The target is a BON domain-containing protein from the Parcubacteria group.

Target sequence: MPQESQLADKIIRDQELIIGPVAWEQAQKVTGLRINIQSHEVDIEGDARDVLERLVAQYEKLFGKASREVCRDAVRPLLSQVPESDVPAVLR

Starting minibinder sequence: SEEELEEQREAVKMQLPALKYQAGVKDKDPNLSEKTLRILDDIFQSSKKDFLKYGKNFPEFEKAYEIVKNSDTFIEFHKAYIALQ

Predicted structure:
């Protein structure tokens, strides 16, 4: 799994621990995020920074700033492995 | 407008299953950290804001609306929701 796709995967899984299966349903609405529901494989198509930013916005729109912090906490241990250009400001 | 109403309905519709799931998380893990409980409460407050604003416009959410309206915290919501199961 590409490193930028690992960020998306970690975000969705950590949200799932809090909000349940809705985490995957909301992620499927993000253009550029390709998800296999059965395997939970996640791929980013296109600009990773833009896709990740929109993924965070999707959760924050419905669940508020706390959901944004869940996203930030999810990716924090992985940020050293990902090019800075792939990381939207909201996740830093 | 019809688009605004559909967006409002979708927001309320998506939040209800998440709230139900969160209530189950609290039941199954008595050792939730203070940070996790704070996150759950913050999400509840965000959901409550939407439910108070839009939820009474949609009769299919009336029961959830009353529970959320009468709960000041996630912990109160959790207790009320479990009592109805």
């Amino acid at each position: 799994m590409p490193q930028e796709s690992q960020l998306a995967d970690k975000i969705i899984r950590d949200q799932e621990l809090i909000i349940g299966p809705v985490a995957w349903e909301q992620a499927q609405k993000v253009t550029g995020l390709r998800i296999n529901i059965q395997s939970h494989e996640v791929d980013i198509e296109g600009d990773a920074r833009d896709v990740l930013e929109r993924l965070v916005a999707q959760y924050e729109k419905l669940f508020g700033k706390a959901s944004r912090e869940v996203c930030r906490d999810a990716v924090r241990p992985l940020l050293s492995q990902v090019p800075e250009s792939d990381v939207p400001a909201v996740l830093r | 407008s019809e688009e605004e109403l559909e967006e409002q309905r979708e927001a309320v519709k998506m939040q209800l299953p998440a709230l139900k799931y969160q209530a189950g998380v609290k039941d199954k893990d008595p050792n939730l950290s203070e940070k996790t409980l704070r996150i759950l409460d913050d999400i509840f407050q965000s959901s409550k804001k939407d439910f108070l604003k839009y939820g009474k416009n949609f009769p299919e959410f009336e029961k959830a609306y009353e529970i959320v309206k009468n709960s000041d915290t996630f912990i109160e919501f959790h207790k009320a929701y479990i009592a109805l199961q």

Every structure and effect described here comes from computer prediction rather than measurement.

Q: The first candidate makes two edits to the binder, Q15→G and K35→H. In the starting design, Q15 on helix 1 hydrogen-bonds to the backbone of target L62 and rests against target F63, while K35 on helix 2 forms a salt bridge with target D73. Which bin fits: stronger binder, weaker binder, or no change?

A: Weaker binder, by prediction, so the starting design remains the parent, the design that receives the next edit. The candidate has no reliable placement on the target. Glycine cannot supply glutamine's side-chain hydrogen bond and may loosen the helix, but the two edits' effects cannot be separated here.

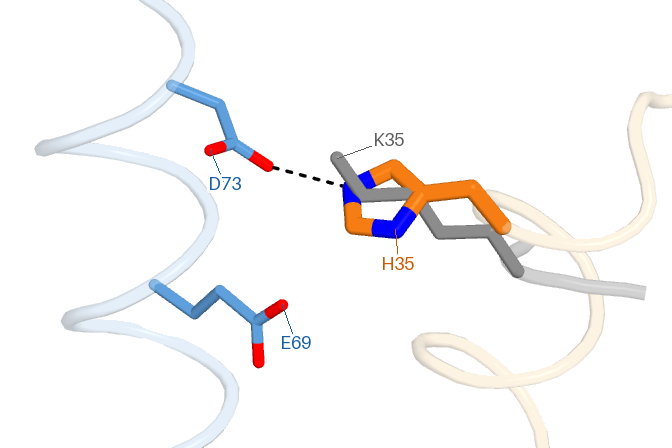
Binder edit K35→H near target E69 and D73, with the old side chain gray, the new one orange and target residues blue. In every panel, a dashed line is a polar contact in that particular model; the description keeps to bonds found in a majority of the models.

Q: Binder A18, on helix 1, nestles against target I19 and F63. Is A18→L a good idea or a bad idea for binding?

A: Bad idea; predicted binding drops, and the parent stays. The modelled complex is too uncertain to show leucine's contacts. The space between these hydrophobic target residues probably fits a methyl group and little more.

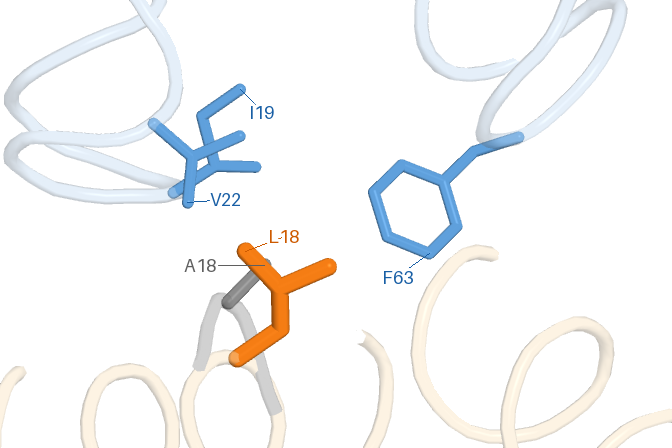
Binder edit A18→L with target I19, V22 and F63.

Q: Q15→W replaces the binder glutamine that touches target F63 and hydrogen-bonds to the backbone of target L62. Does this candidate gain or lose affinity?

A: It loses predicted affinity and is set aside. No dependable arrangement of the two chains emerges. A bulky, rigid indole is unlikely to reach the backbone as glutamine's slender amide does.

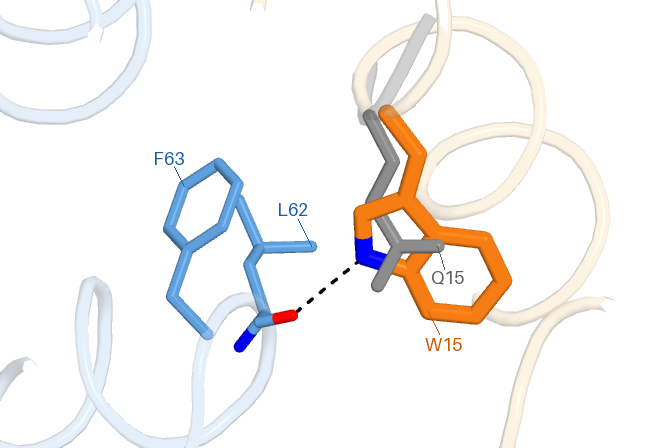
Binder edit Q15→W beside target L62 and F63.

Q: Binder S46, on helix 2, lies against target F63. Where does S46→F belong: stronger binder, weaker binder, or no change?

A: A much stronger binder in the prediction, and the new parent. F46 spreads across target L62, F63 and G64, although binder D42 eases away from target A66. The ring probably covers nonpolar surface that serine cannot reach, and target G64, having no side chain, may let it lie close.

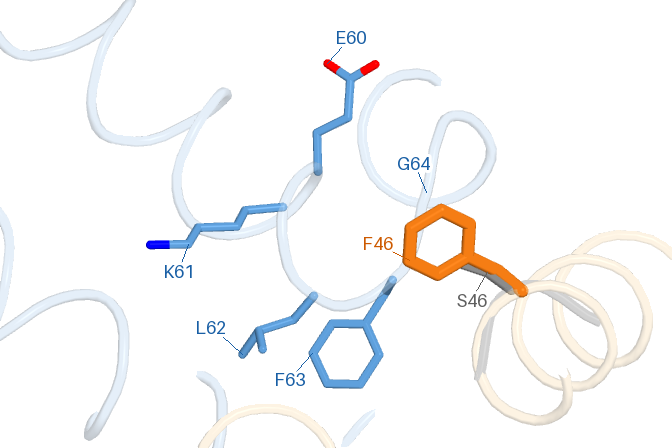
Binder edit S46→F with target residues E60 through G64.

Q: Binder D42, on helix 2, now only grazes target A66. How about D42→M: good idea or bad idea?

A: Bad idea; computed binding falls, so D42 stays. Methionine does settle against target A66, which means the contacts alone do not explain the loss.

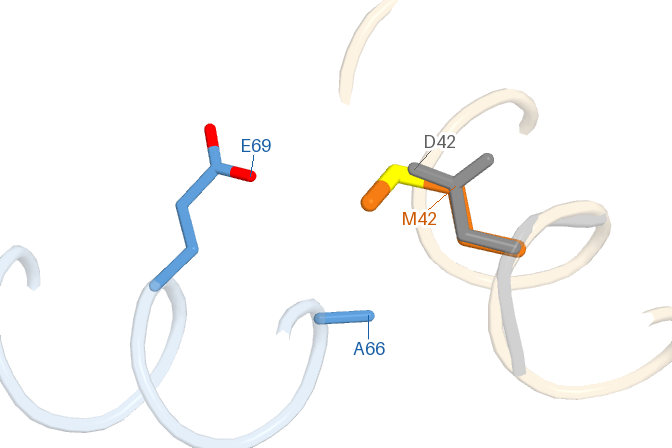
Binder edit D42→M near target A66 and E69.

Q: Binder L40, also on helix 2, makes only glancing contact with target I18. Does the L40→Y candidate gain or lose affinity?

A: It gains a great deal of predicted affinity and becomes the parent. Y40 presses against target I18, and other contacts form: binder M14 with target V22, binder D42 with target A66, and binder F46 with target K61. Binder Y21 lets go of target P21. The longer aromatic side chain seems to close a gap and may help seat both helices.

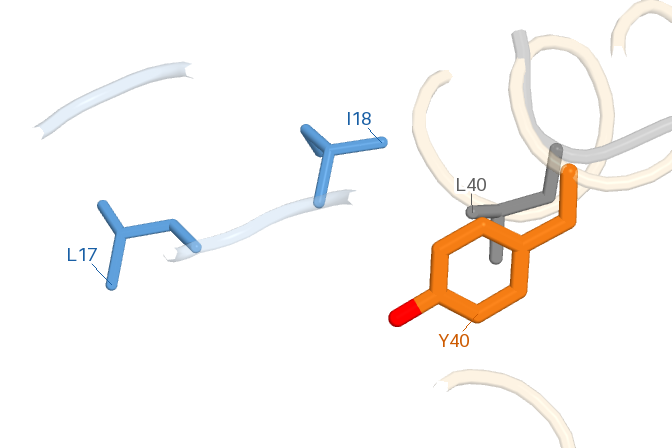
Binder edit L40→Y beside target L17 and I18.

Q: This candidate pairs R38→H with F46→M on helix 2. Binder R38 has no lasting contact with the target, while F46 covers target K61, L62, F63 and G64. Stronger binder, weaker binder, or no change?

A: A much weaker binder, as modelled, and neither edit is kept. The prediction cannot place it with confidence. Losing the broad ring at position 46 is the likelier cause, though R38→H may contribute.

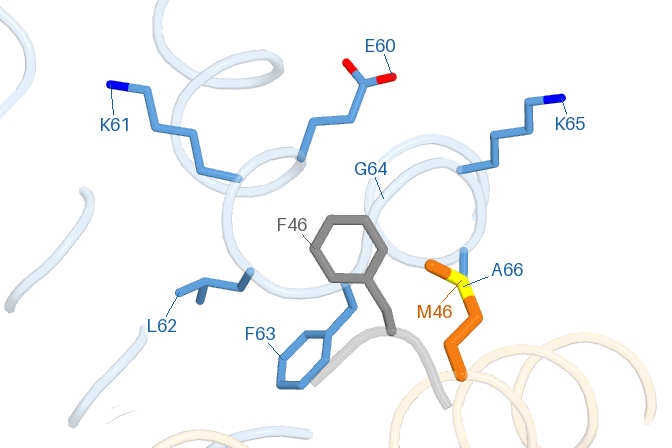
Binder edit F46→M with target residues E60 through A66.

Q: Binder A11, on helix 1, just brushes target L62. Is A11→S a good idea or a bad one for binding?

A: Neither, really. Predicted binding holds steady, and the parent keeps A11. Serine brushes target L62 just as lightly, suggesting that a small residue here contributes little, with or without a hydroxyl.

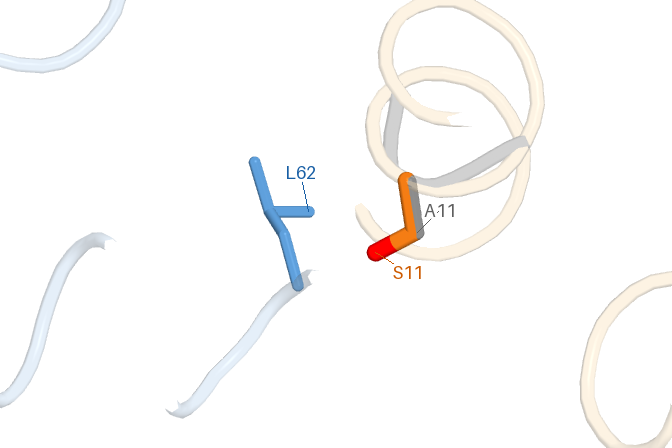
Binder edit A11→S near target L62.

Q: Binder P30 sits in a loop and has no consistent partner on the target. Does P30→E gain or lose affinity?

A: Neither; computed affinity is about the same, and the edit is not carried forward. Glutamate finds no partner either, presumably because this position lies too far from the target for its charge to matter.

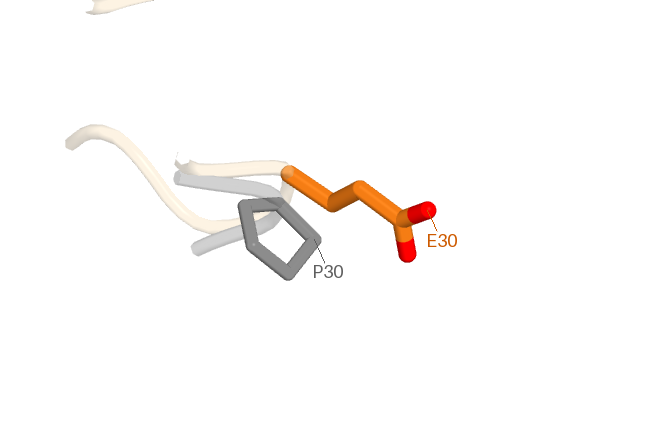
Binder edit P30→E, with no target residue close enough to draw.

Q: A11→F and Q15→L come together on helix 1. Binder A11 skims target L62, while Q15 hydrogen-bonds to that residue's backbone and touches target F63. Sort the pair: stronger binder, weaker binder, or no change?

A: Weaker binder, the prediction says, so the parent stands. F11 leans on target L62, and L15 on target L62 and F63, but the hydrogen bond is gone and binder F46 loses target K61. Every candidate that replaces Q15 fares worse, which suggests that hydrophobic contact is a poor substitute for its amide, although F11 may share the blame here.

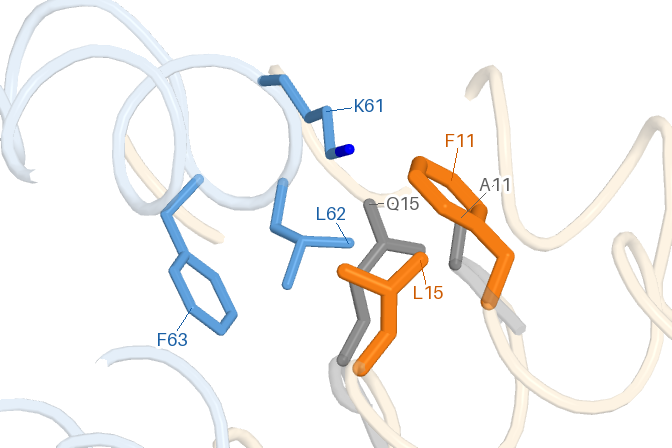
Binder edits Q15→L and A11→F with target K61, L62 and F63.

Q: On helix 1 of the parent, E10 only just reaches target K29. Binder Y21 lies along target I18, I19 and G20 and hydrogen-bonds to the backbone of target L17. E10→D with Y21→L: good idea or bad idea?

A: Bad idea; modelled binding drops sharply, and both edits are discarded. D10 has no stable contact, and L21 retains only target I19. Binder I43 picks up target A66 as binder D42 loses it, and binder F46 loses target K61. Like charges also approach each other, binder K35 near target R76 and binder D42 near target E69. Removing tyrosine's ring and hydroxyl plausibly lets the binder shift, but neither edit is tested alone.

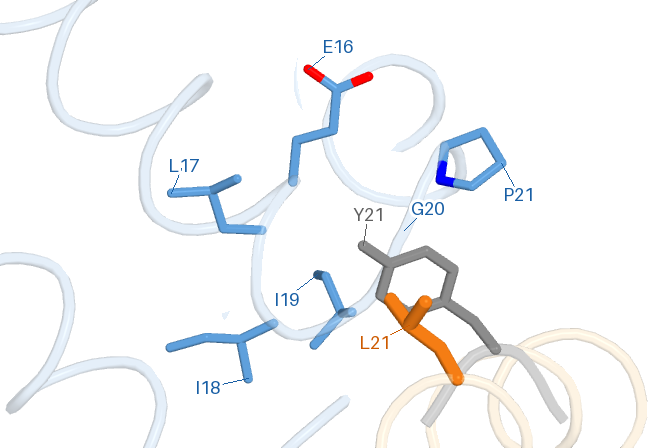
Binder edit Y21→L with target residues E16 through P21.

Q: F46→L changes only the binder ring that spans target K61, L62, F63 and G64. Is affinity gained or lost?

A: Predicted affinity is lost, so F46 remains. Leucine reaches only target F63. Together with the serine and methionine candidates, this suggests that the site favors a broad, flat ring and that being hydrophobic is not enough.

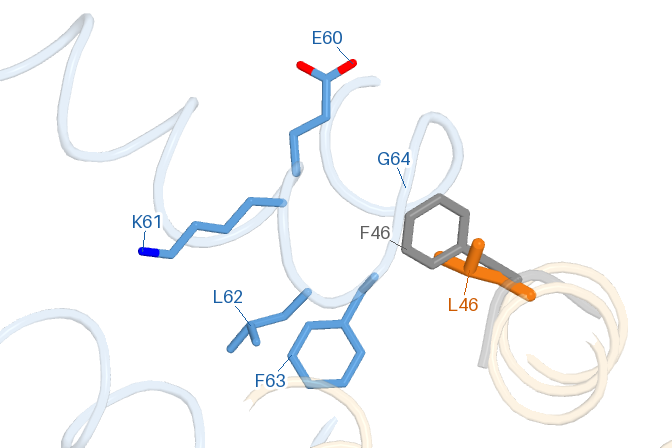
Binder edit F46→L with target residues E60 through G64.

Q: Binder M14, on helix 1, touches target V22 and L62. Which bin takes M14→Y: stronger binder, weaker binder, or no change?

A: No change to speak of in predicted binding, and the parent stays. Tyrosine keeps target V22 and trades target L62 for Q26 and K29. The new contacts may roughly offset the lost one.

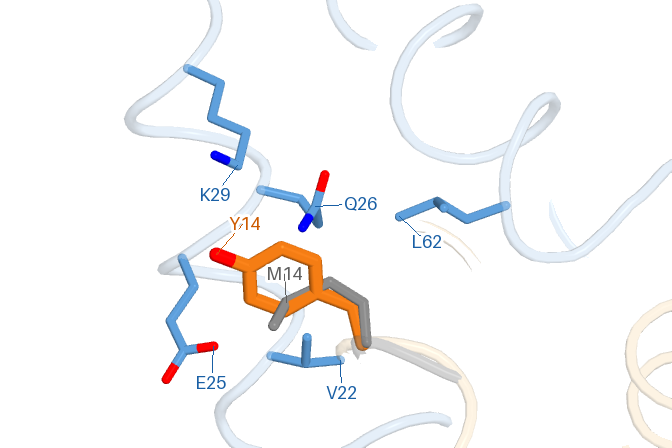
Binder edit M14→Y with target V22, E25, Q26, K29 and L62.

Q: Binder M14 rests on target V22 and L62, while P17, a turn further along helix 1, makes no regular contact. Is M14→T with P17→E a good idea or a bad idea?

A: Good idea; predicted affinity rises, and this candidate becomes the parent. T14 touches target V22, Q26 and L62, E17 lies against target V22, and binder Y21 regains target P21. Replacing proline may give a more regular helix, and compact threonine may fit its site well, but the credit cannot be divided between them.

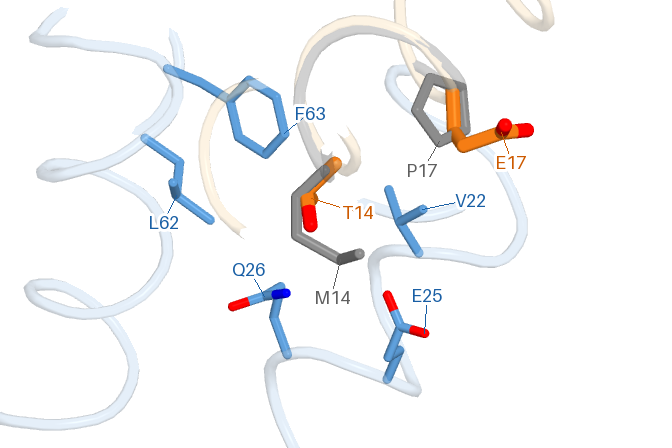
Binder edits M14→T and P17→E with target V22, E25, Q26, L62 and F63.

Q: Binder S47, on helix 2, faintly touches target L62 and F63, and binder A80, on helix 4, has no sustained target contact. Does combining S47→I and A80→G gain or lose affinity?

A: Neither; expected affinity is essentially unchanged, and the edits are left behind. I47 meets target F63, while G80 stays out of contact. Binder I39 gains target I18, and the salt bridge from binder K35 to target D73 disappears. These changes may cancel, or each may matter little.

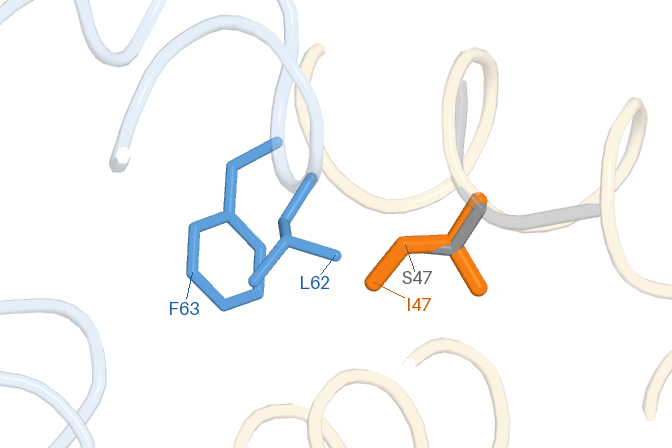
Binder edit S47→I beside target L62 and F63.

Q: A18→W replaces the binder's helix 1 alanine, which sits against target I19 and F63. Stronger binder, weaker binder, or no change?

A: A far weaker binder by prediction, so A18 stays. Tryptophan still touches both target residues, and binder Q22 gains a hydrogen bond to the backbone of target L17. However, binder T14 loses target Q26 and L62, and binder F46 loses target K61. The large ring probably wedges the surfaces apart, in keeping with the loss predicted for leucine here.

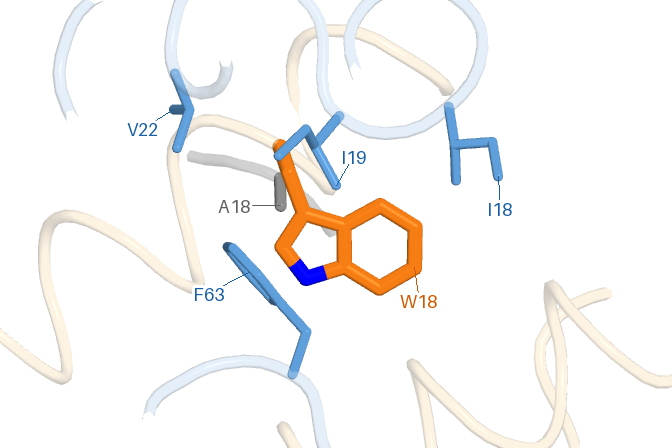
Binder edit A18→W with target I18, I19, V22 and F63.

Q: On helix 1, binder A11 grazes target L62 and binder E17 rests on target V22. A11→V plus E17→D: good idea or bad idea for binding?

A: Neither, really. Modelled binding stays about level, and the parent is retained. V11 makes fuller contact with target L62 while binder T14 loses it, and D17 still reaches target V22. One contact appears to replace another, and position 17 seems to tolerate the shorter acid.

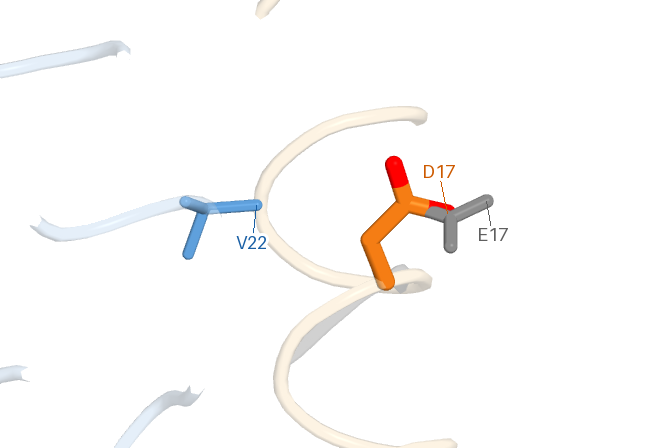
Binder edit E17→D beside target V22.

Q: Binder K35, on helix 2, forms a salt bridge with target D73. Does the K35→Q candidate gain or lose affinity?

A: Neither; predicted affinity hardly moves, and K35 is kept. Glutamine makes no persistent target contact, so the salt bridge appears dispensable, perhaps because water competes well for charges at the edge of an interface.

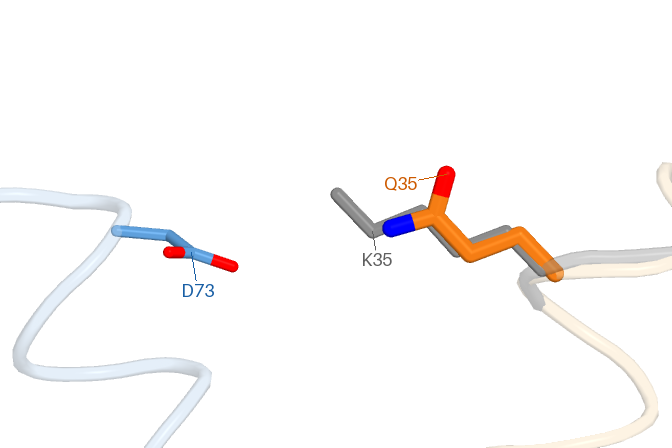
Binder edit K35→Q near target D73.

The best design overall carries S46→F, L40→Y, M14→T and P17→E. It is predicted to bind far better than the starting design, and its interface is modelled with confidence.

Final sequence: SEEELEEQREAVKTQLEALKYQAGVKDKDPNLSEKTLRIYDDIFQFSKKDFLKYGKNFPEFEKAYEIVKNSDTFIEFHKAYIALQ

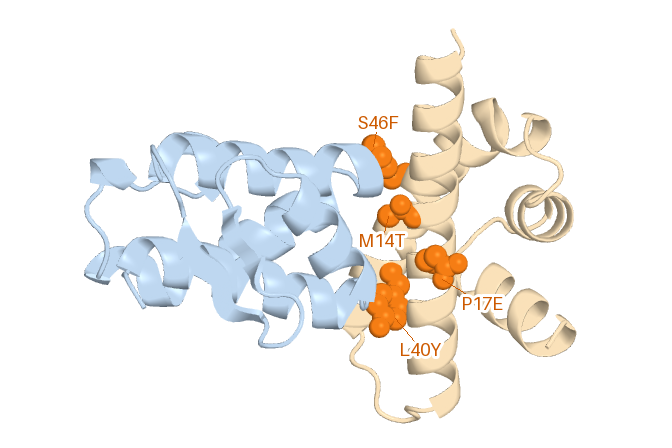
The whole final complex, with the target pale blue, the binder pale orange and the side chains that differ from the start as orange spheres.

The predictions favor a binder that covers two largely hydrophobic stretches of the target, I18 through V22 and K61 through G64. On binder helix 2, aromatic rings bring the largest gains: phenylalanine at 46 across target L62, F63 and G64, and tyrosine at 40 against target I18. Binder I39, D42 and I43 complete that face, meeting target V70, A66 and F63 respectively.

On binder helix 1, they favor a small alanine at 18 and a glutamine at 15 that can hydrogen-bond to the backbone of target L62. Paired edits also support tyrosine at 21, lying along target I18 through P21, and threonine at 14 together with an acidic residue in place of proline at 17.

The changes to avoid, by these predictions, are added bulk at binder position 18, replacement of Q15, methionine at 42, and loss of the ring at 46 or, probably, at 21. The binder's loop position 30 and the salt bridge from its K35 appear to matter much less than a close fit around target I18, I19, L62 and F63.